# Antibody Fv designs against ribosome assembly RNA-binding protein YhbY

Target, YhbY from Bacillota (residues unprefixed): MITGKQRAYLRKMAHQLEPIFQIGKEGVTDAFIDGLNKALTKREILKVHILETAMLDTRDTCNYVAERLGAEPVQAIGNKFIIYRKSDEEKYRKIELPRK

Starting Fv (heavy chain H: and light chain L:, each numbered sequentially): VH: QVQLKQSGPGLVQPGGSLSITCTVSGFSLEDYGVHWVRQSPGKGLEWLGVILFFGYPYYNTPFTSRLSINKDNSKSQVFFKMNSLQSNDTAIYYCARGLQVDTMPFGYWGQGTLVTVSA VL: DIQMTQSPVILSVSPGERVSFSCRASQSVDNLLHWYQQRTNGSPRLLIKYATTSLSGIPSRFSGSGSGTDFTLSINSVESEDIADYYCQQSNQYPLTFGAGTKLELK

Predicted starting complex, target first:
């Protein structure tokens, strides 16, 4: 569980991220979750865009996806959300969170 | 130094298939996605799809039924295959990479592959 | 899909003049808007990323401005080497989309 200070740090970092993942009208599929899991292991923080045609609430979707992945919801604003998960592979651990 | 080199020009009959190999150097396909863009007089610059760093593809909707993008990380090659070409598929096809990891301003482009679909 | 509309289709100017290229998005793309130059027989060349940030090696006469839906590329003193087509591209969502381009030519 990350602190408010750590969440703010991640939000600042995520401002520069581009949304390389997108959810369309097919919604959150198992293939999408599997893809995000692999990507989180290597990147630790990801931005996801939700198309309007997906008919999904951004906050609810962010929380659902984060729960499915054992990840932390960082931000859900507009049609984009950000999730974070510390990599279990030390070679990919690149994000140093501020102290609690 | 980053380079994307594409296989040479193609002449395709209507209904035929197009295959282009983009061979990359100076970076790992395990770290960067590769995008495909074509340029034609009728439609200008048109994004076709991407294969992301871990192998997940996104395709532009009109092409989902006839386009596949695959890669071989160990060979540093990305494979573009499109089926059922018609005359309006005549274009220059490019592979491109984002300027930085996971970015989509395309800082690096292949030299382009002219594909002509003739009757 | 986000449509990118560029105007005008052709800009004809004399060397040394200031020119502006317009790009309008059908919905907000925040600052996820990029500008390319394409010379005859060349691949596109990235000039400006994220609406305003020039790439290293791009002449200082080029600048970008705008956010949301309305964007401008400017050349404050056109040189003959600037003869090219200029394109905008959004990266806010897939499909990534380009404008139709503006051709810059000298009188």
């Amino acid at each position: 569980m990350i602190t408010g200070k750590q969440r703010a740090y991640l939000r600042k970092m995520a401002h520069q991220l581009e949304p390389i993942f997108q959810i369309g009208k097919e919604g959150v599929t198992d293939a999408f979750i599997d893809g995000l899991n692999k990507a989180l292991t290597k990147r630790e923080i990801l931005k996801v865009h939700i198309l309007e045609t997906a008919m999904l609430d951004t906050r609810d979707t962010c929380n659902y996806v984060a729960e499915r992945l054992g990840a932390e919801p960082v931000q859900a604003i507009g049609n984009k959300f950000i999730i974070y998960r510390k990599s279990d592979e030390e070679k990919y651990r690149k994000i140093e969170l501020p102290r609690k | 130094q980053v380079q994307l080199k594409q296989s040479g020009p193609g002449l395709v009959q209507p209904g035929g298939s197009l295959s282009i190999t983009c061979t990359v150097s100076g970076f790992s396909l395990e770290d960067y996605g590769v995008h495909w863009v074509r340029q034609s007089p009728g439609k200008g610059l048109e994004w076709l799809g991407v294969i992301l760093f871990f192998g997940y593809p996104y395709y532009n909707t009109p092409f989902t039924s006839r386009l596949s993008i695959n890669k071989d990380n160990s060979k540093s090659q990305v494979f573009f295959k499109m089926n059922s070409l018609q005359s309006n598929d005549t274009a220059i096809y490019y592979c491109a990479r984002g300027l930085q990891v996971d970015t989509m301003p395309f800082g690096y482009w292949g030299q382009g592959t002219l594909v002509t679909v003739s009757a | 899909d986000i449509q990118m509309t560029q105007s005008p289709v052709i800009l004809s100017v004399s060397p040394g003049e200031r020119v502006s290229f317009s790009c309008r998005a059908s919905q907000s793309v925040d600052n996820l808007l990029h500008w390319y130059q394409q010379r005859t027989n060349g691949s596109p060349r990235l000039l400006i990323k994220y609406a305003t940030t020039s790439l290293s090696g791009i002449p200082s006469r080029f600048s970008g401005s705008g956010s949301g839906t309305d964007f401008t590329l400017s050349i404050n003193s056109v040189e003959s080497e600037d003869i090219a087509d200029y394109y905008c591209q959004q990266s806010n969502q897939y499909p990534l989309t380009f404008g139709a381009g503006t051709k810059l030519e000298l009188k």

Every structure and outcome here is a computed prediction, not a laboratory measurement.

## Q to E at position H:100, V to K at position H:101

In CDR-H3, H:Q100 has no lasting target contact, and H:V101 grazes R43. Could these replacements cost the binder some of its grip?

Prediction: No, the grip tightens, and this design becomes the parent sequence.

H:E100 also makes no lasting contact, while H:K101 sits near the like-charged K94 of the target. Elsewhere, H:E30 takes over the K42 salt bridge from H:D31, and H:Y56 gains contact with F32. The benefit may be indirect, and neither replacement can be credited alone.

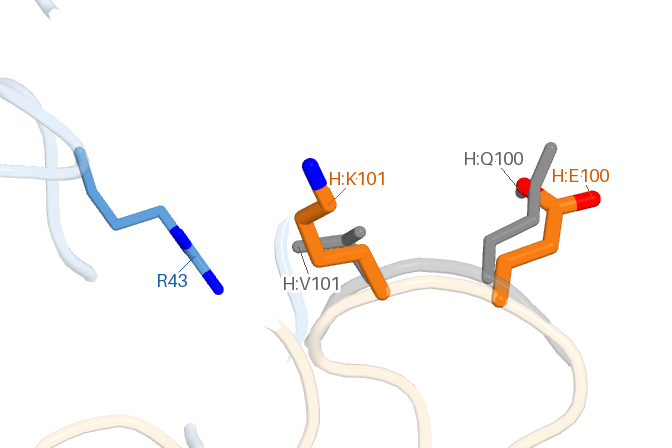
Q to E at position H:100 and V to K at position H:101 with R43, showing old side chains in gray, new ones in orange and target residues in blue. Dashes in these pictures mark polar contacts in a single prediction; the description keeps to bonds found in a majority of the models.

## D to E at position L:30

L:D30 in CDR-L1 brushes K80. Does the longer acid enhance binding?

Prediction: No, binding is essentially unaltered, and the parent sequence stays.

L:E30 forms a salt bridge with K80, but competition from water may leave little net gain.

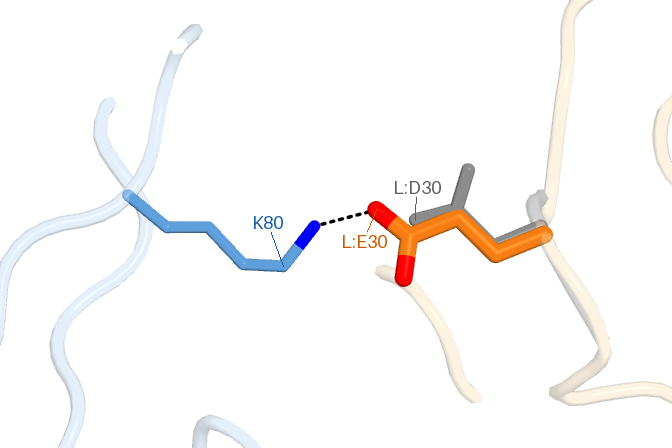
D to E at position L:30, with K80.

## Y to F at position H:56, S to A at position L:91

H:Y56 in CDR-H2 rests against F32, and L:S91 in CDR-L3 just reaches E18. Good or bad for binding: removing both hydroxyls?

Prediction: Neither good nor bad. The parent sequence stays.

H:F56 only skims A31 and G35, and L:A91 has no persistent contact. Neither hydroxyl seems essential here.

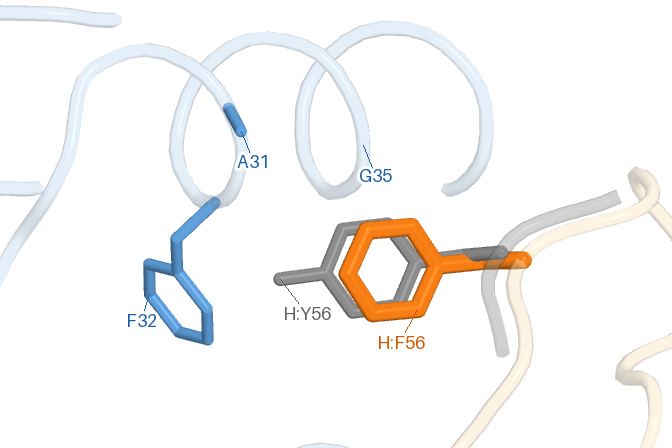
Y to F at position H:56, with A31, F32 and G35.

## F to K at position H:54, Y to N at position H:58

In CDR-H2, H:F54 lies against F21, G35, K38 and A39. H:Y58 contacts F21 and Q22 and hydrogen bonds to the Q22 backbone. Does the binder attach better after these replacements?

Prediction: No, it attaches far less well, and both are discarded.

No reliable binding pose emerges. Lysine near K38 and lost ring packing are plausible causes, but their effects cannot be separated.

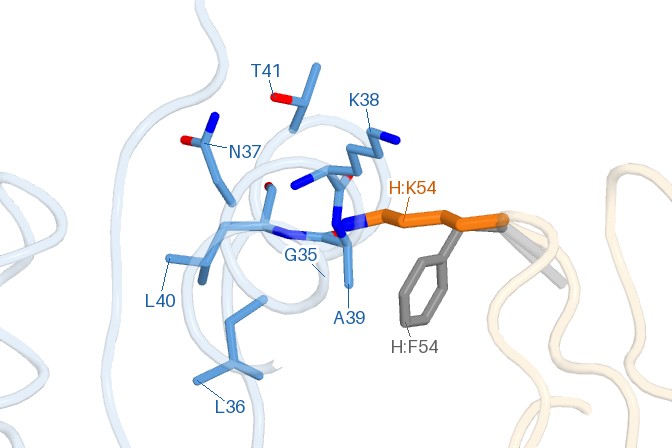
F to K at position H:54, laid onto the parent's pose, with target residues G35 through T41.

## F to V at position H:53

H:F53 in CDR-H2 nestles against the helical residues A39, K42 and R43. Could valine cost the binder some of its grip?

Prediction: Yes, the grip loosens greatly, so phenylalanine stays.

The complex cannot be placed with confidence. Valine is probably too short to cover A39 and the aliphatic stems of the basic side chains.

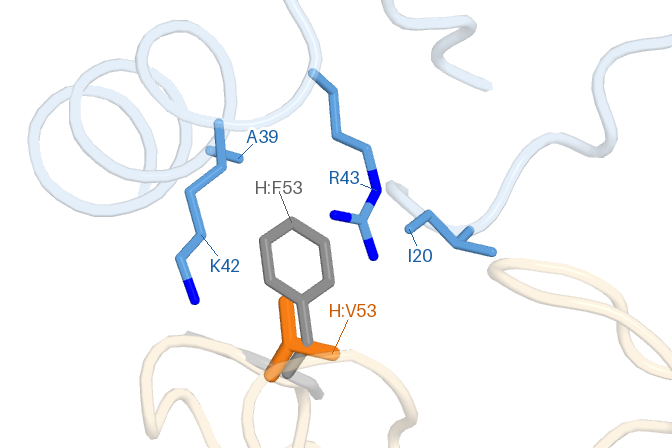
F to V at position H:53, laid onto the parent's pose, with I20, A39, K42 and R43.

## F to N at position H:54

The H:F54 ring touches F21 and the helix at G35, K38 and A39. Does the asparagine variant enhance binding?

Prediction: Yes, it enhances binding and becomes the parent sequence.

H:N54 retains the F21 contact and hydrogen bonds to the G35 backbone, while H:F53 gains I20 and H:Y56 gains A31. Glycine leaves a helix backbone accessible, and a small neutral amide may exploit that while letting its neighbors settle closer.

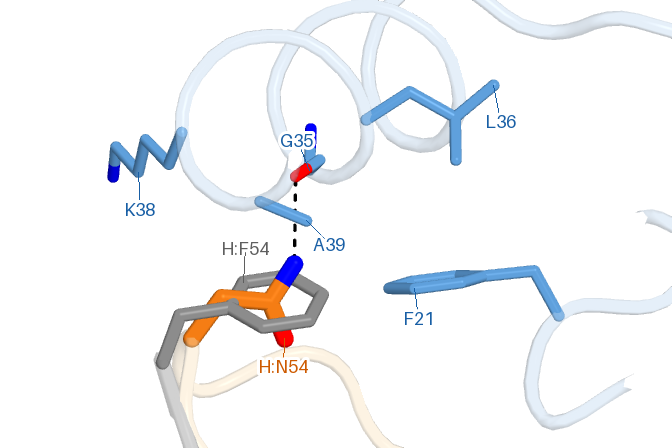
F to N at position H:54, with F21, G35, K38 and A39.

## Y to N at position L:50

L:Y50 in CDR-L2 leans on E18 and hydrogen bonds to it. Good or bad for binding: asparagine here?

Prediction: Neither good nor bad. The parent sequence is retained.

L:N50 scarcely reaches E18, and H:K101 now rests against R43. The tyrosine's contacts appear dispensable, perhaps because other binder residues also hold E18.

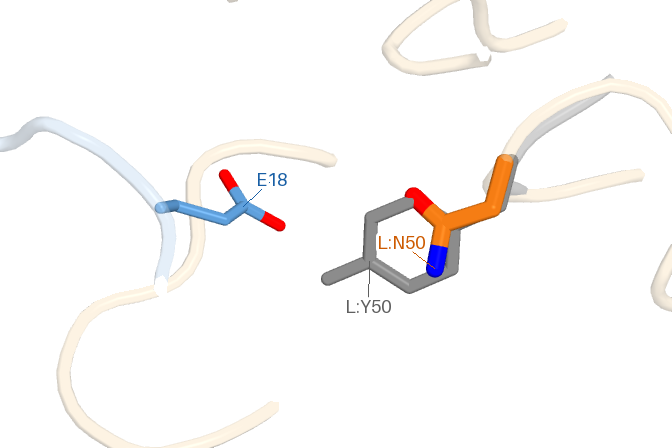
Y to N at position L:50, with E18.

## Y to F at position H:56, Y to T at position L:94

H:Y56 covers A31 and F32. L:Y94 in CDR-L3 lies along I20 and Q22, hydrogen bonding to the I20 backbone and, through its own backbone, to Q22. Does the binder attach better with this pair?

Prediction: No, it attaches far less well, and neither is kept.

H:F56 preserves the packing. L:T94 hydrogen bonds to Q22 and the target's H49 but loses I20, as does H:F53, and the H:E30 salt bridge disappears. Threonine is the likelier culprit, since H:F56 was tolerated earlier, though in a different parent sequence.

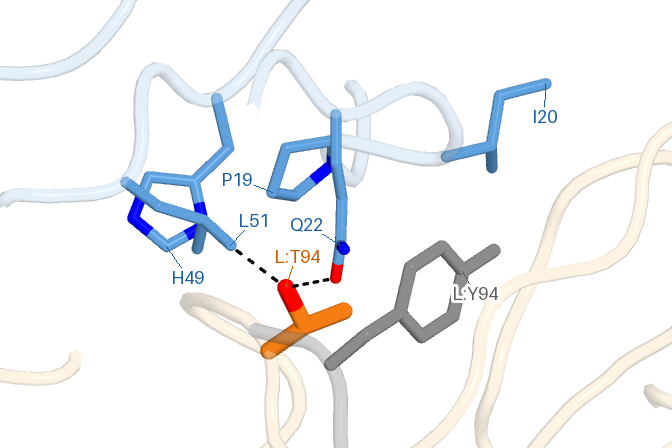
Y to T at position L:94, with I20, Q22 and the target's H49.

## L to F at position L:32

L:L32 in CDR-L1 sits against E18. Could phenylalanine cost the binder some of its grip?

Prediction: Yes, the grip loosens, and leucine stays.

L:F32 still touches E18, and H:M104 adds packing there. The contacts do not explain the decline.

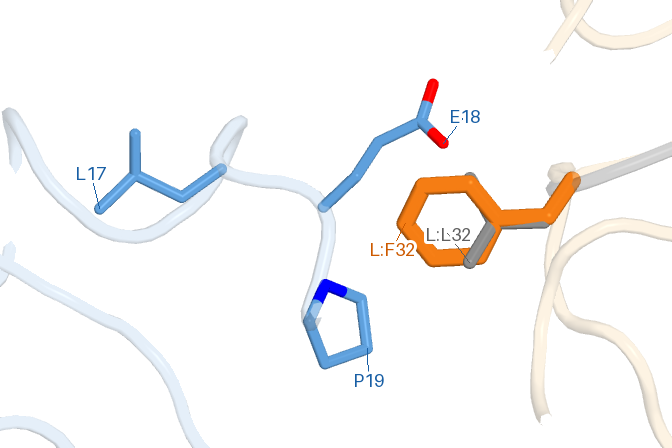
L to F at position L:32, with E18 and P19.

## Y to K at position H:56

The H:Y56 ring meets the helix at A31 and F32. Does the lysine variant enhance binding?

Prediction: No, it reduces binding sharply and is dropped.

The pose becomes uncertain. This nonpolar patch probably prefers an aromatic ring to a flexible, charged chain.

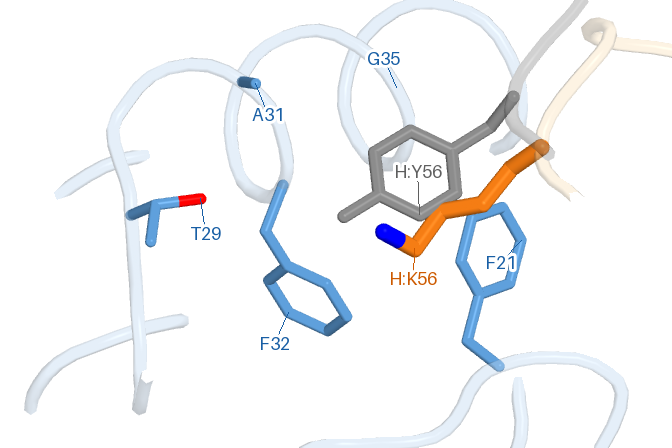
Y to K at position H:56, with F21, A31, F32 and G35.

## N to D at position H:54, K to E at position H:101

H:N54 touches F21 and bonds to the G35 backbone, while H:K101 lies near the like-charged R43. Good or bad for binding: acids at both positions?

Prediction: Very bad. The parent sequence stands.

No dependable pose is found. Aspartate cannot donate a hydrogen bond to a backbone carbonyl as asparagine can, which may outweigh any attraction between H:E101 and R43. Neither replacement is tested alone.

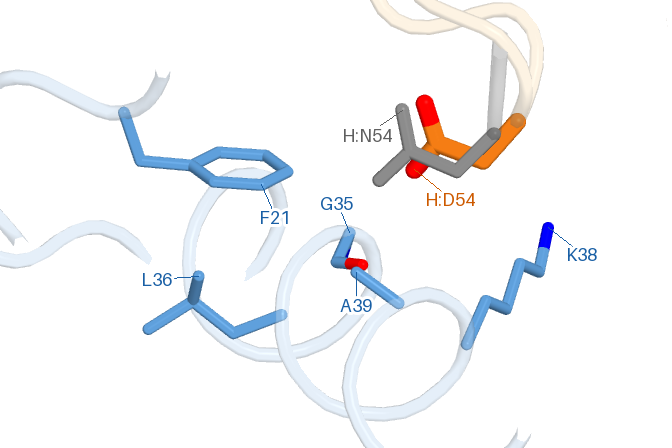
N to D at position H:54, laid onto the parent's pose, with F21, G35, K38 and A39.

## Y to I at position L:94

L:Y94 packs and hydrogen bonds at both I20 and Q22. Does the binder attach better with isoleucine?

Prediction: No, it attaches less well, so tyrosine remains.

L:I94 holds Q22 but loses I20. H:L52 also leaves I20, and the hydrogen bond to the target's H49 passes from L:Q93 to the L:N92 backbone. Like threonine, isoleucine seems to lack the reach to bond with I20.

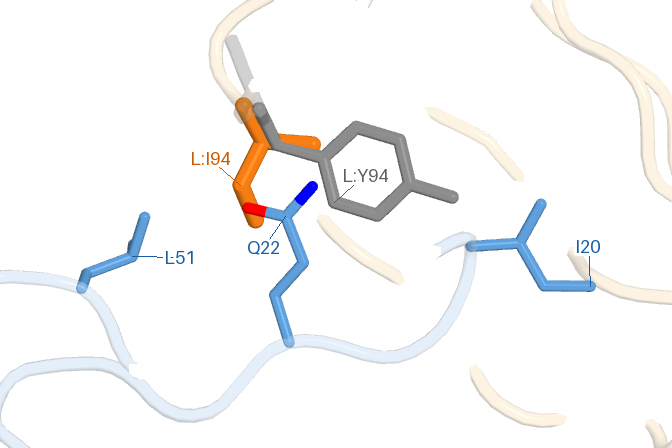
Y to I at position L:94, with I20, Q22 and the target's L51.

## M to Q at position H:104, T to E at position L:53

H:M104 in CDR-H3 touches I20 and bonds to E18 through its own backbone. L:T53 in CDR-L2 has no regular target contact. Could these replacements cost the binder some of its grip?

Prediction: No, the grip stays about as before, and neither is adopted.

H:Q104 reproduces methionine's contacts, plausibly because it is similar in length and the hydrogen bond needs only backbone. L:E53 remains unengaged.

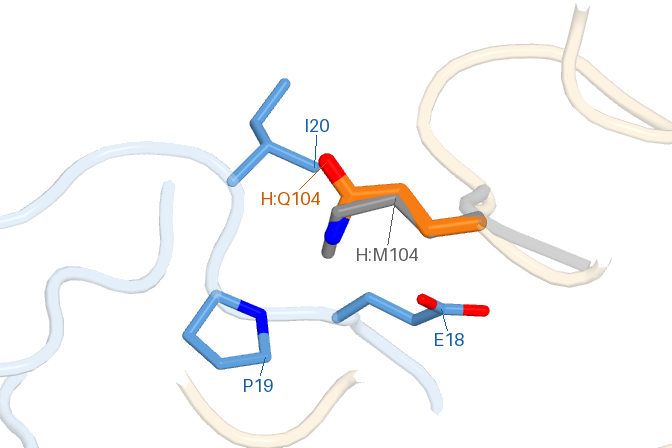
M to Q at position H:104, with E18, P19 and I20.

## Y to K at position L:50

L:Y50 offers E18 a ring and a hydrogen bond. Does the lysine variant enhance binding?

Prediction: No, binding is about the same, and the parent sequence stays.

L:K50 lies against E18 and forms a salt bridge with it, while L:D30 pairs with K80. Together with the asparagine result, this suggests a permissive position.

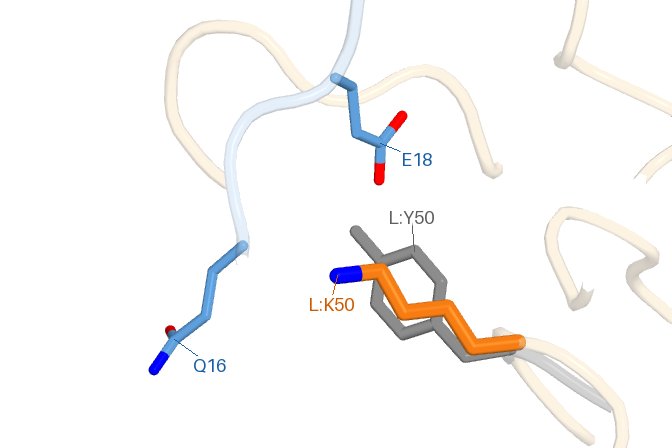
Y to K at position L:50, with Q16 and E18.

## F to E at position H:53, Q to N at position L:93

H:F53 contacts I20, A39, K42 and R43. L:Q93 in CDR-L3 touches the target's H49 and L51, hydrogen bonding to the histidine. Good or bad for binding: this pair?

Prediction: Very bad. Both are set aside.

The binder has no trustworthy placement. Despite the positive charges nearby, glutamate probably cannot replace the ring's packing, though the shorter L:N93 may share the blame.

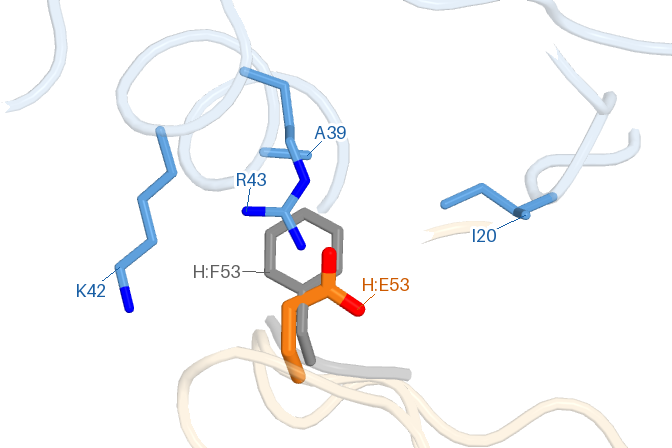
F to E at position H:53, laid onto the parent's pose, with I20, A39, K42 and R43.

## F to W at position H:53

H:F53 spans from I20 to the helix bearing A39, K42 and R43. Does the binder attach better with a larger ring?

Prediction: No, it attaches less well, and phenylalanine is kept.

H:W53 holds the helix but loses I20. H:L52 also loses I20, and H:N54 loses F21. The extra bulk may push CDR-H2 away from these residues.

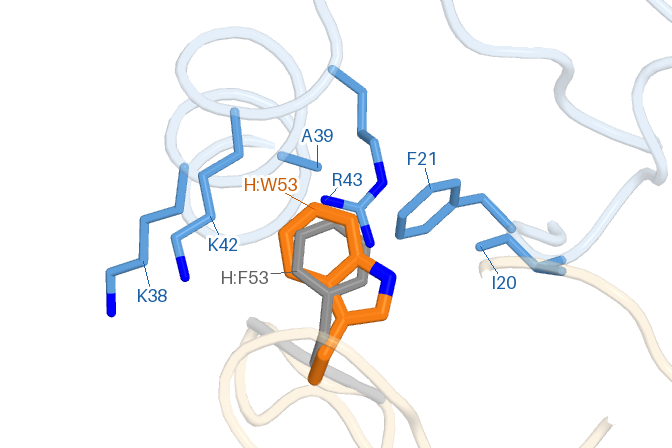
F to W at position H:53, with I20, F21, A39, K42 and R43.

## Y to L at position H:58

H:Y58 lies against the strand residues F21 and Q22 and bonds to the Q22 backbone. Could leucine cost the binder some of its grip?

Prediction: Yes, the grip loosens greatly, so tyrosine stays.

H:L58 retains only the Q22 packing. H:N54 loses F21 and L:Q93 loses the target's L51, although L:S91 gains a hydrogen bond to E18. Tyrosine's combination of ring and hydroxyl probably anchors this strand.

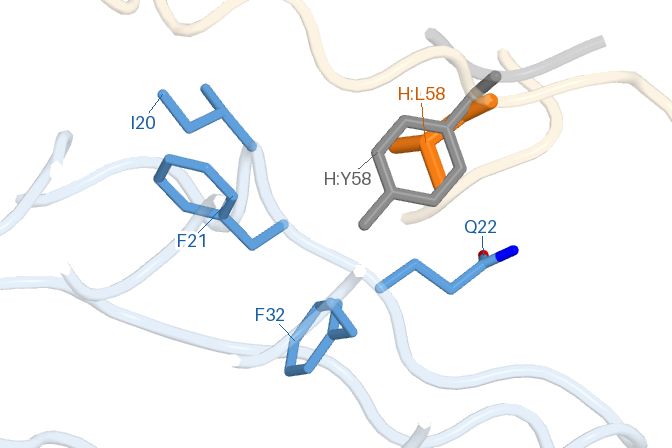
Y to L at position H:58, with I20, F21, Q22 and F32.

## D to N at position H:102, M to L at position H:104

In CDR-H3, H:D102 touches I20 and forms a salt bridge with R43. H:M104 touches I20 and bonds to E18 through its backbone. Does this variant enhance binding?

Prediction: No, it reduces binding markedly, and the parent sequence remains.

H:N102 keeps I20 but offers R43 only a hydrogen bond. H:L104 preserves methionine's contacts and adds E18 packing, while H:T103 loses E18 and H:L52 loses I20. The lost charge is the likelier cause, but leucine's effect is not isolated.

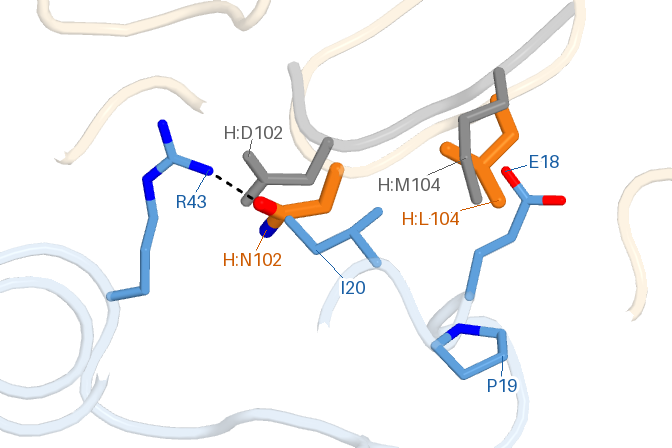
D to N at position H:102 and M to L at position H:104, with E18, P19, I20 and R43.

## The best design and what YhbY wants

The best design carries Q to E at position H:100, V to K at position H:101 and F to N at position H:54. It has a confidently modelled interface and is predicted to bind far better than the starting Fv.

Final sequence: VH: QVQLKQSGPGLVQPGGSLSITCTVSGFSLEDYGVHWVRQSPGKGLEWLGVILFNGYPYYNTPFTSRLSINKDNSKSQVFFKMNSLQSNDTAIYYCARGLEKDTMPFGYWGQGTLVTVSA VL: DIQMTQSPVILSVSPGERVSFSCRASQSVDNLLHWYQQRTNGSPRLLIKYATTSLSGIPSRFSGSGSGTDFTLSINSVESEDIADYYCQQSNQYPLTFGAGTKLELK

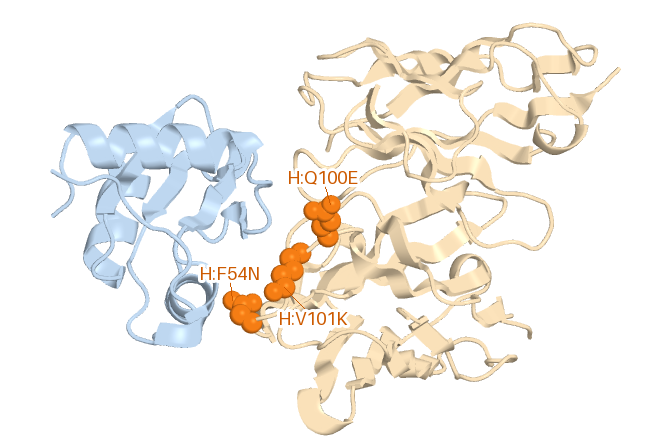
The final complex, with the target pale blue, the binder pale orange and side chains that differ from the start as orange spheres.

The predictions favor a binder that covers I20, F21 and Q22 together with the neighboring helix. They favor phenylalanine at H:53, a small neutral amide at H:54 beside G35, and an aromatic ring at H:56 over F32. Tyrosines at H:58 and L:94 supply packing and hydrogen bonds to the target backbone. An acid at H:102 facing R43 also appears preferred, though that evidence comes from a paired replacement.

The predictions disfavor smaller or larger side chains at H:53, charges at H:53, H:54 or H:56, aliphatic substitutes for the tyrosines at H:58 and L:94, and phenylalanine at L:32. Positions L:30 and L:50 tolerate the replacements tried, but new salt bridges there bring no predicted gain.